# Editing a minibinder against a Domibacillus DnaD domain-containing protein

The target was a DnaD domain-containing protein from Domibacillus.

Target sequence: MTEDERKIITYVREVSTAQLVQELSDGKLLGTDLRAIGKLRLYRLPEEVKNVLLYCAKCKMSKHINYRDVYKIAARWNRLRVQTAEEAFELAKQEGCFQQQK

Starting binder: GKIRIRIEREGDRSYLKDENGNVLASAPVGQAETEEELYQEYYELVDSIAEVTLKYNVDEESIEEAFDVAEEIFDELQ

In silico complex, binder last:
Amino acid sequence: MTEDERKIITYVREVSTAQLVQELSDGKLLGTDLRAIGKLRLYRLPEEVKNVLLYCAKCKMSKHINYRDVYKIAARWNRLRVQTAEEAFELAKQEGCFQQQK
Amino acid sequence: GKIRIRIEREGDRSYLKDENGNVLASAPVGQAETEEELYQEYYELVDSIAEVTLKYNVDEESIEEAFDVAEEIFDELQ
Repeated sequence: MTEDERKIITYVREVSTAQLVQELSDGKLLGTDLRAIGKLRLYRLPEEVKNVLLYCAKCKMSKHINYRDVYKIAARWNRLRVQTAEEAFELAKQEGCFQQQK
Repeated sequence: GKIRIRIEREGDRSYLKDENGNVLASAPVGQAETEEELYQEYYELVDSIAEVTLKYNVDEESIEEAFDVAEEIFDELQ
């Protein structure tokens, strides 16, 4: 796990889901962003796990995952009982999120 | 069985109601004076939809319709 990856893990553990989406959207939220915050509650994931998934959807420096895929991934991660940001982060790499840019 | 839900705006609140008109939850609407307050109003509304959905056995189509209405309210108030 790189230092940058560790910083991402620390960040997603320290913020609420609403705060994360607001910060990653540069303070400009869309209705679809706010809908995702509400709908992700239905998949019964730990907040830090939801935050990893939303980071994948919103981070300008990684491959974007659209919201339709976010909901499919959330259902799968709930079925797999993903419990920690570290677990979620490794699975997100398999989805193509957090690819090296350089 | 499953219940259906809908959103009705009445004054300065949005109400989540079942098909018999019982109020299951509500959230403030149209009271925001700043963009941040508007986001907080919308957070409360979508959070209420989620809470009702987790508490009651709700028809899936009406859940999506409720989120659609919430999005329309947000777009109108921006």

Nothing was measured in the lab: every structure and every effect of an edit was a computed prediction.

## Hydrophobic contacts on the two binder helices

The first step was F74K, in the binder's second helix, where the phenylalanine had rested against target L30, G31 and L34. Predicted affinity decreased sharply, and the starting design was kept. The variant could not be placed reliably on the target. Most likely a flexible, charged lysine was a poor substitute for a ring covering two leucines and a glycine.

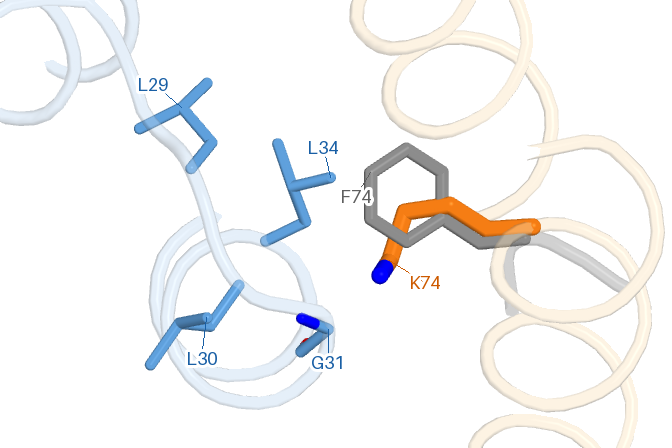
F74K overlaid on the earlier pose, with the old side chain in gray, the new one in orange and target L29, L30, G31 and L34 in blue. The close-ups each come from a single predicted structure, whose polar contacts are dashed; only those that persist from model to model count as bonds in the text.

Next, L54M in the binder's first helix was paired with D68E in the second. The leucine had touched target L42, and the aspartate had formed a salt bridge with target R35. The pair brought a large decrease in predicted affinity and was dropped. No dependable binding mode emerged, so the contacts could not show why two conservative edits cost so much, or which was responsible.

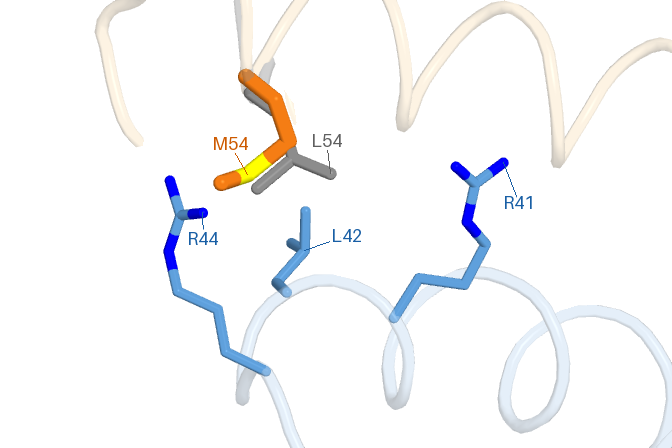
L54M overlaid on the earlier pose, beside target R41, L42 and R44.

T53S removed a methyl group from a first-helix threonine that lay against target L42. Predicted affinity increased, making this the best design so far. The serine only grazed that leucine and gained no new partner, so the contacts did not explain the improvement.

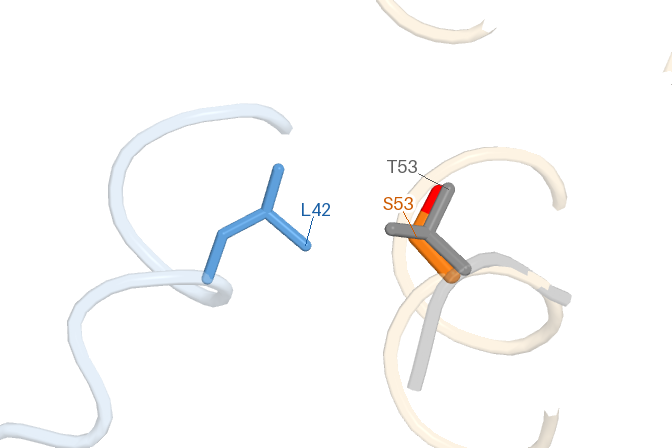
T53S beside target L42.

## Polar contacts with target Q22 and R41

With S53 in place, E36Q and D47N turned two acids of the first helix into amides. Binder E36 had been hydrogen-bonded to target Q22, and binder D47 had formed a salt bridge with target R41. Together the edits increased predicted affinity, and both were carried forward.

Each amide made a hydrogen bond to the same partner as before. Binder Y42 also came against target G31, while binder Y39 lost its hydrogen bond to the backbone of target G27. Neutral groups may have been cheaper to strip of water at the interface, but neither edit could be credited alone.

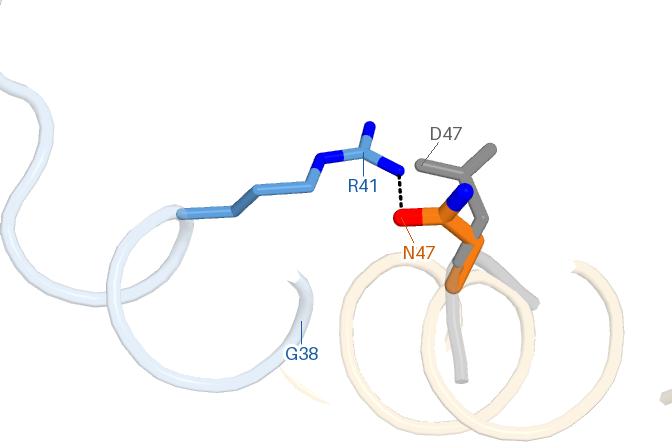
D47N with target G38 and R41.

## The surface around target G31, L34 and R35

E71I replaced a second-helix glutamate that lay on target G31 and paired with the charge of target R35. Predicted affinity decreased, so the glutamate stayed. Isoleucine touched both residues but could not form the salt bridge, which probably mattered more than added hydrophobic surface. Elsewhere, binder A50 met target G38, and binder Y42 lost its packing against target G31.

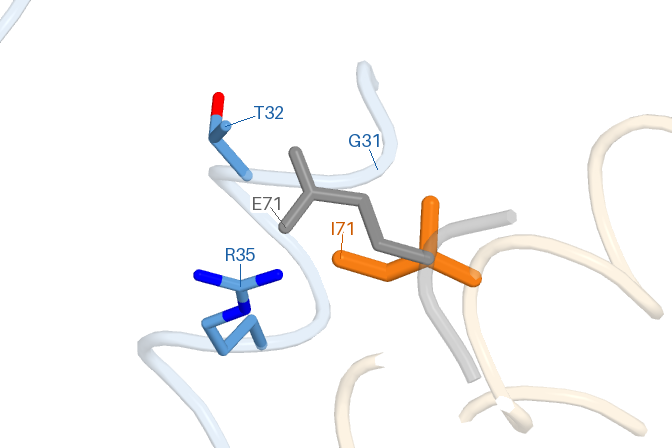
E71I with target G31, T32 and R35.

The following step combined E71S, at that same glutamate, with F74I, at the ring covering target L30, G31 and L34. A steep decrease in predicted affinity ruled the pair out. The serine hardly reached target R35, and the isoleucine held no consistent contact. Binder Q36 also lost target Q22, and binder V46 lost target L34. Both positions had suffered from single edits, so either or both could have contributed.

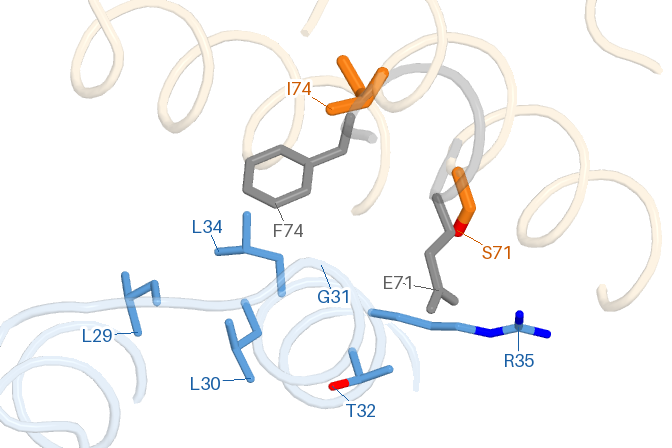
F74I and E71S facing target L29, L30, G31, T32, L34 and R35.

Y42H changed a first-helix tyrosine that sat against target G31 and L34 and made a hydrogen bond to the glycine's backbone. Predicted affinity increased, and H42 joined S53, Q36 and N47 in the best design so far. Histidine kept only the contact with target L34. Perhaps the longer tyrosine had fitted awkwardly beside the target backbone despite its hydrogen bond.

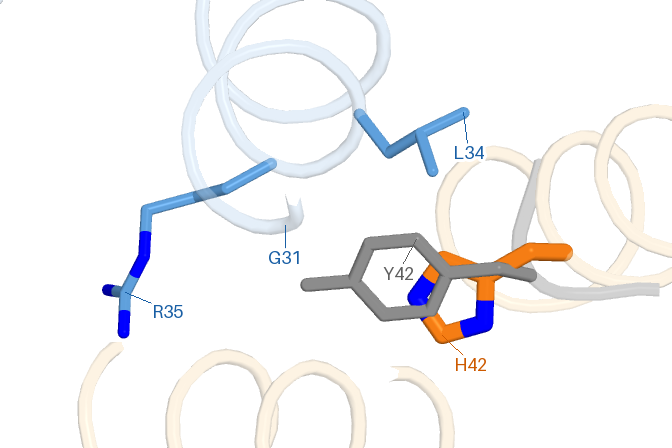
Y42H with target G31, L34 and R35.

## Target R41 and the binder's C-terminus

E51D shortened a first-helix acid that formed a salt bridge with target R41. Predicted affinity was essentially unchanged, and the edit was not kept. Aspartate preserved the bridge, while the same arginine gained a backbone hydrogen bond with binder N47 and a contact with binder L54. Its long, flexible side chain could apparently accommodate either acid.

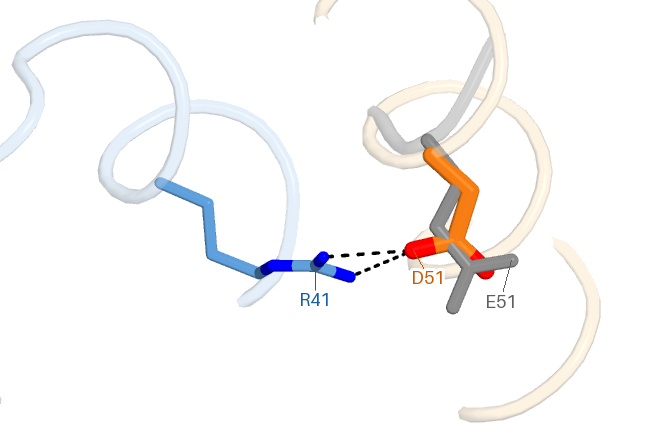
E51D beside target R41.

In the binder's C-terminal loop, Q78S replaced a glutamine hydrogen-bonded to the backbone of target L29. This made no appreciable difference to predicted affinity, and the glutamine remained. Serine found no lasting partner, which suggested that the bond, at a presumably mobile chain end, had contributed little.

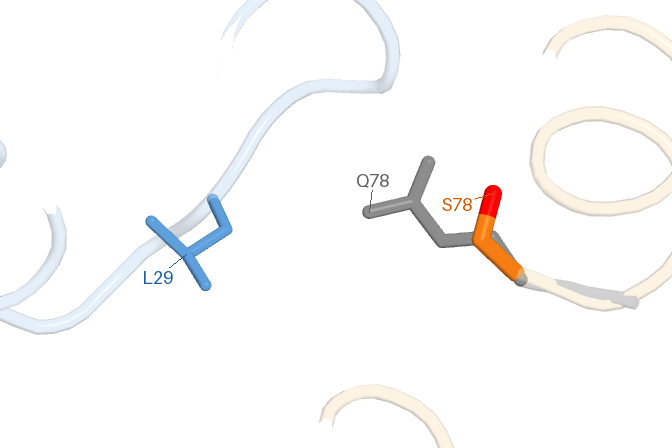
Q78S beside target L29.

## The patch around target L42

S53Y put a large aromatic ring where the first-helix serine had only brushed target L42. Predicted affinity held level, so serine was retained. The tyrosine settled against that leucine, as did binder F67, but binder L54 lost its contact there. The gains and the loss may have cancelled out.

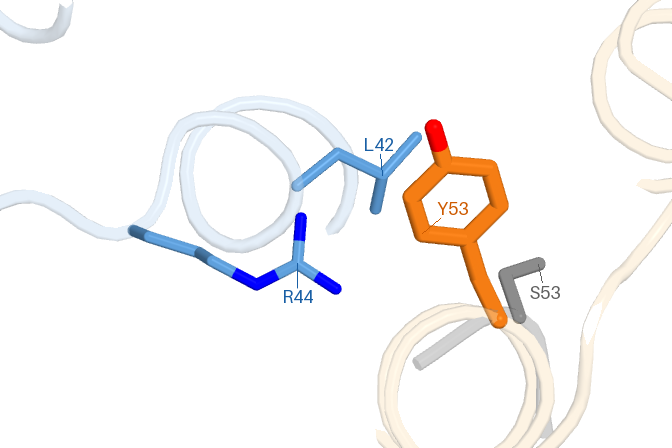
S53Y with target L42 and R44.

S53Q exchanged the same lightly engaged serine for a longer polar side chain. This time predicted affinity decreased, and the edit was discarded. Glutamine lay against target L42, and binder N47 gained packing with target R41. An amide beside a leucine may have been unfavorable, but size alone could not explain this position: serine and tyrosine had fared alike, while threonine and glutamine both trailed serine.

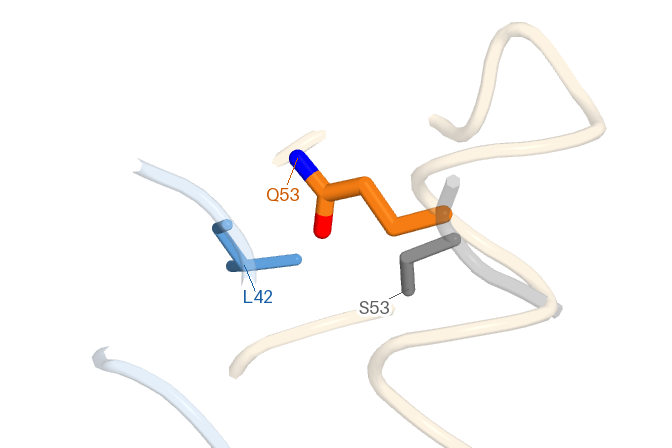
S53Q beside target L42.

N47E and L54Q came together in the first helix. The asparagine had been hydrogen-bonded to target R41, and the leucine had leaned on target L42 and R44. With predicted affinity decreasing, neither edit went forward.

The glutamate formed a salt bridge with target R41, and the glutamine made hydrogen bonds to that arginine's side chain and backbone while still touching target L42. These polar contacts may not have repaid the cost of desolvating a charge and giving up a hydrophobic side chain, though the two effects could not be separated.

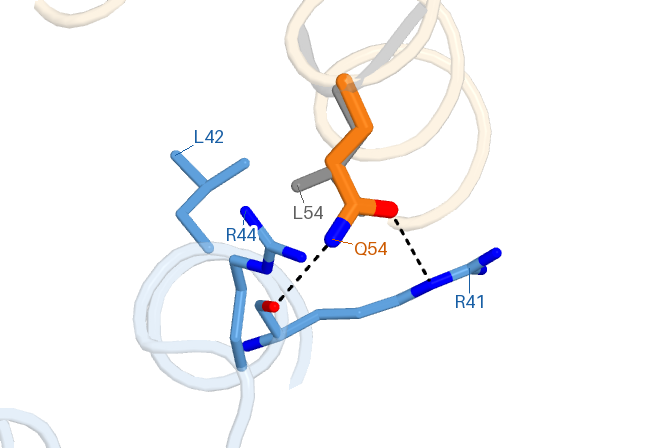
L54Q with target R41, L42 and R44.

## Side chains facing target L34, R41 and G31

H42F swapped the first-helix histidine on target L34 for a nonpolar ring. Predicted affinity stayed about the same, and histidine was kept. Phenylalanine touched the same leucine, while target R35 gained a backbone hydrogen bond with binder E64 and packing with binder E71. Since phenylalanine matched histidine, the earlier tyrosine's drawback was plausibly its hydroxyl group.

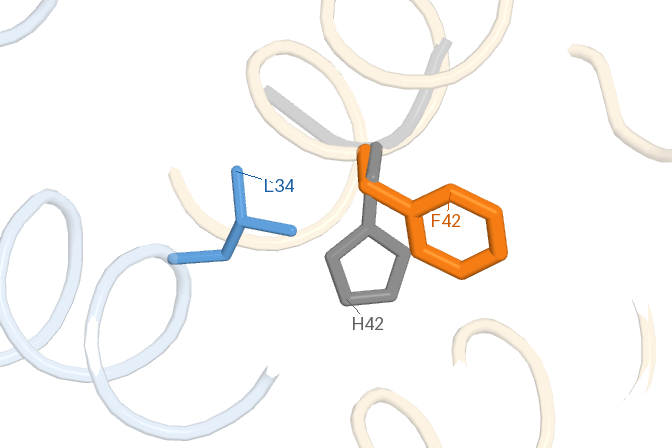
H42F beside target L34.

E51Q removed the charge from the binder glutamate that paired with target R41. No clear change in predicted affinity followed, and the best design so far stood. Glutamine scarcely met the arginine, although binder N47 now lay against it and binder E64 gained a backbone hydrogen bond with target R35. The salt bridge seemed dispensable, or else these adjustments made up for it.

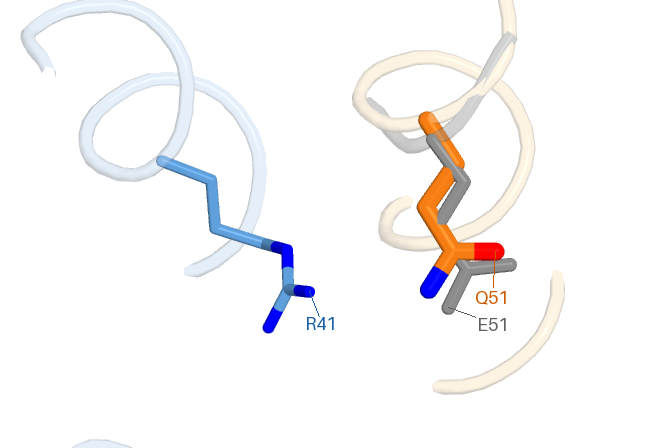
E51Q beside target R41.

D75N neutralized a second-helix aspartate that made only glancing contact with target G31. It left predicted affinity about where it had been and was not adopted. Asparagine was just as loosely engaged, so the position probably lay too far out for its charge to matter.

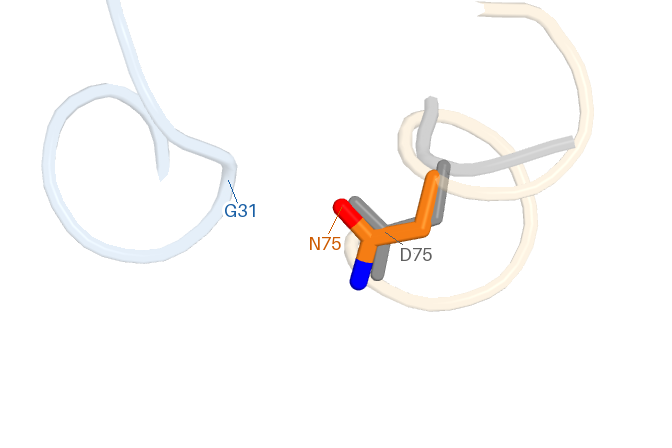
D75N beside target G31.

## The helix face at target G38 and K39

F67D placed an acid in the second helix where phenylalanine had lain across target R35, G38 and K39. Predicted affinity decreased greatly, and the edit was rejected.

The binder shifted on the target, with the aspartate forming a salt bridge to target K39 and touching target L42. Binder Y39 left target Q22 for target G31, T32 and R35. The salt bridge from binder E35 to target K28 disappeared, as did the hydrogen bond from binder Q36 to target Q22. The ring had probably held the helices in register by filling the hollow over the glycine.

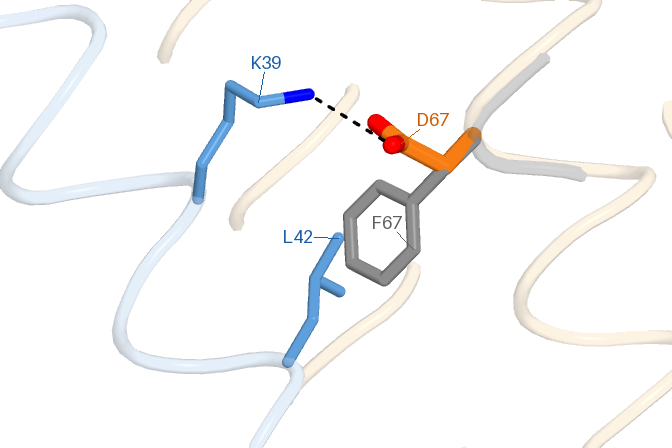
F67D with target K39 and L42, the old binder overlaid on the new pose.

F67Y added a hydroxyl to that same ring over target R35, G38 and K39. Predicted affinity was little changed, and phenylalanine stayed. Tyrosine preserved those contacts, and binder E64 gained a backbone hydrogen bond with target R35. The aromatic face appeared to be what counted here.

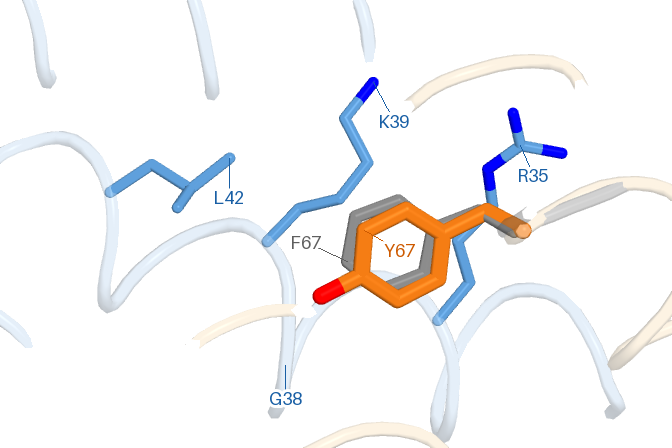
F67Y with target R35, G38, K39 and L42.

## The contact with target Q22

Q36L put a hydrophobic side chain in place of the first-helix glutamine hydrogen-bonded to target Q22. The decrease in predicted affinity was large, and glutamine was retained.

Leucine made no stable contact. Binder E35 lost its salt bridge with target K28, and binder Y39 came away from target Q22 and K28. Binder L24 reached target A18 and Q19, and binder N47 gained a backbone hydrogen bond with target R41, without making up the loss. The bond to target Q22, which both glutamate and glutamine had supplied, probably steadied this end of the interface.

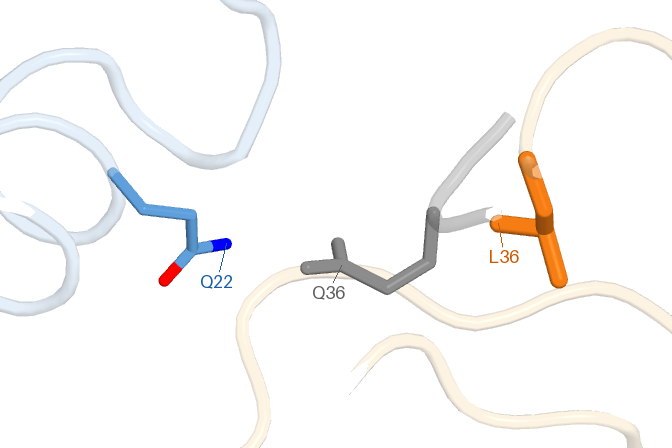
Q36L beside target Q22.

## The whole interface

The best design overall carried E36Q, Y42H, D47N and T53S. Its predicted affinity had increased greatly over that of the starting design, and its interface was modelled with confidence.

Final binder: GKIRIRIEREGDRSYLKDENGNVLASAPVGQAETEQELYQEHYELVNSIAEVSLKYNVDEESIEEAFDVAEEIFDELQ

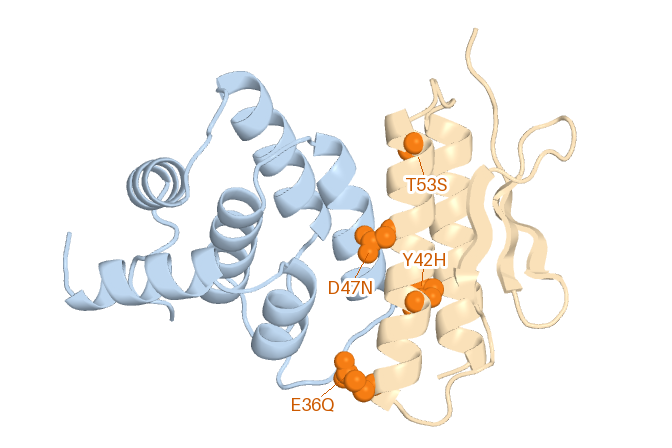
The final complex, with the target in pale blue, the binder in pale orange and the side chains that differ from the start as orange spheres.

The predictions favored aromatic rings over the target's helical glycines: phenylalanine or tyrosine at binder position 67, across target R35, G38 and K39, and phenylalanine at binder position 74, on target L30, G31 and L34. They also favored a hydrogen-bonding side chain at binder position 36 for target Q22, glutamate at binder position 71 for target R35, and histidine or phenylalanine at binder position 42 against target L34.

The amides at binder positions 36 and 47 were favored over the starting acids as a pair, and the case for keeping binder L54 likewise rested on double edits. Binder position 53 did best with serine or tyrosine, while binder positions 51, 75 and 78 tolerated the edits tried. Binder Y39, Y43, V46 and A50 supplied further packing, and binder E35, E64 and D68 formed salt bridges, but none of these was edited on its own.

The changes to avoid, by these predictions, were a charge in place of binder F67 or F74, an aliphatic side chain in place of binder Q36 or E71, and glutamine at binder position 53. Extra polar contacts were no guarantee of improvement, since both variants that gained a salt bridge while giving up a hydrophobic side chain decreased in predicted affinity.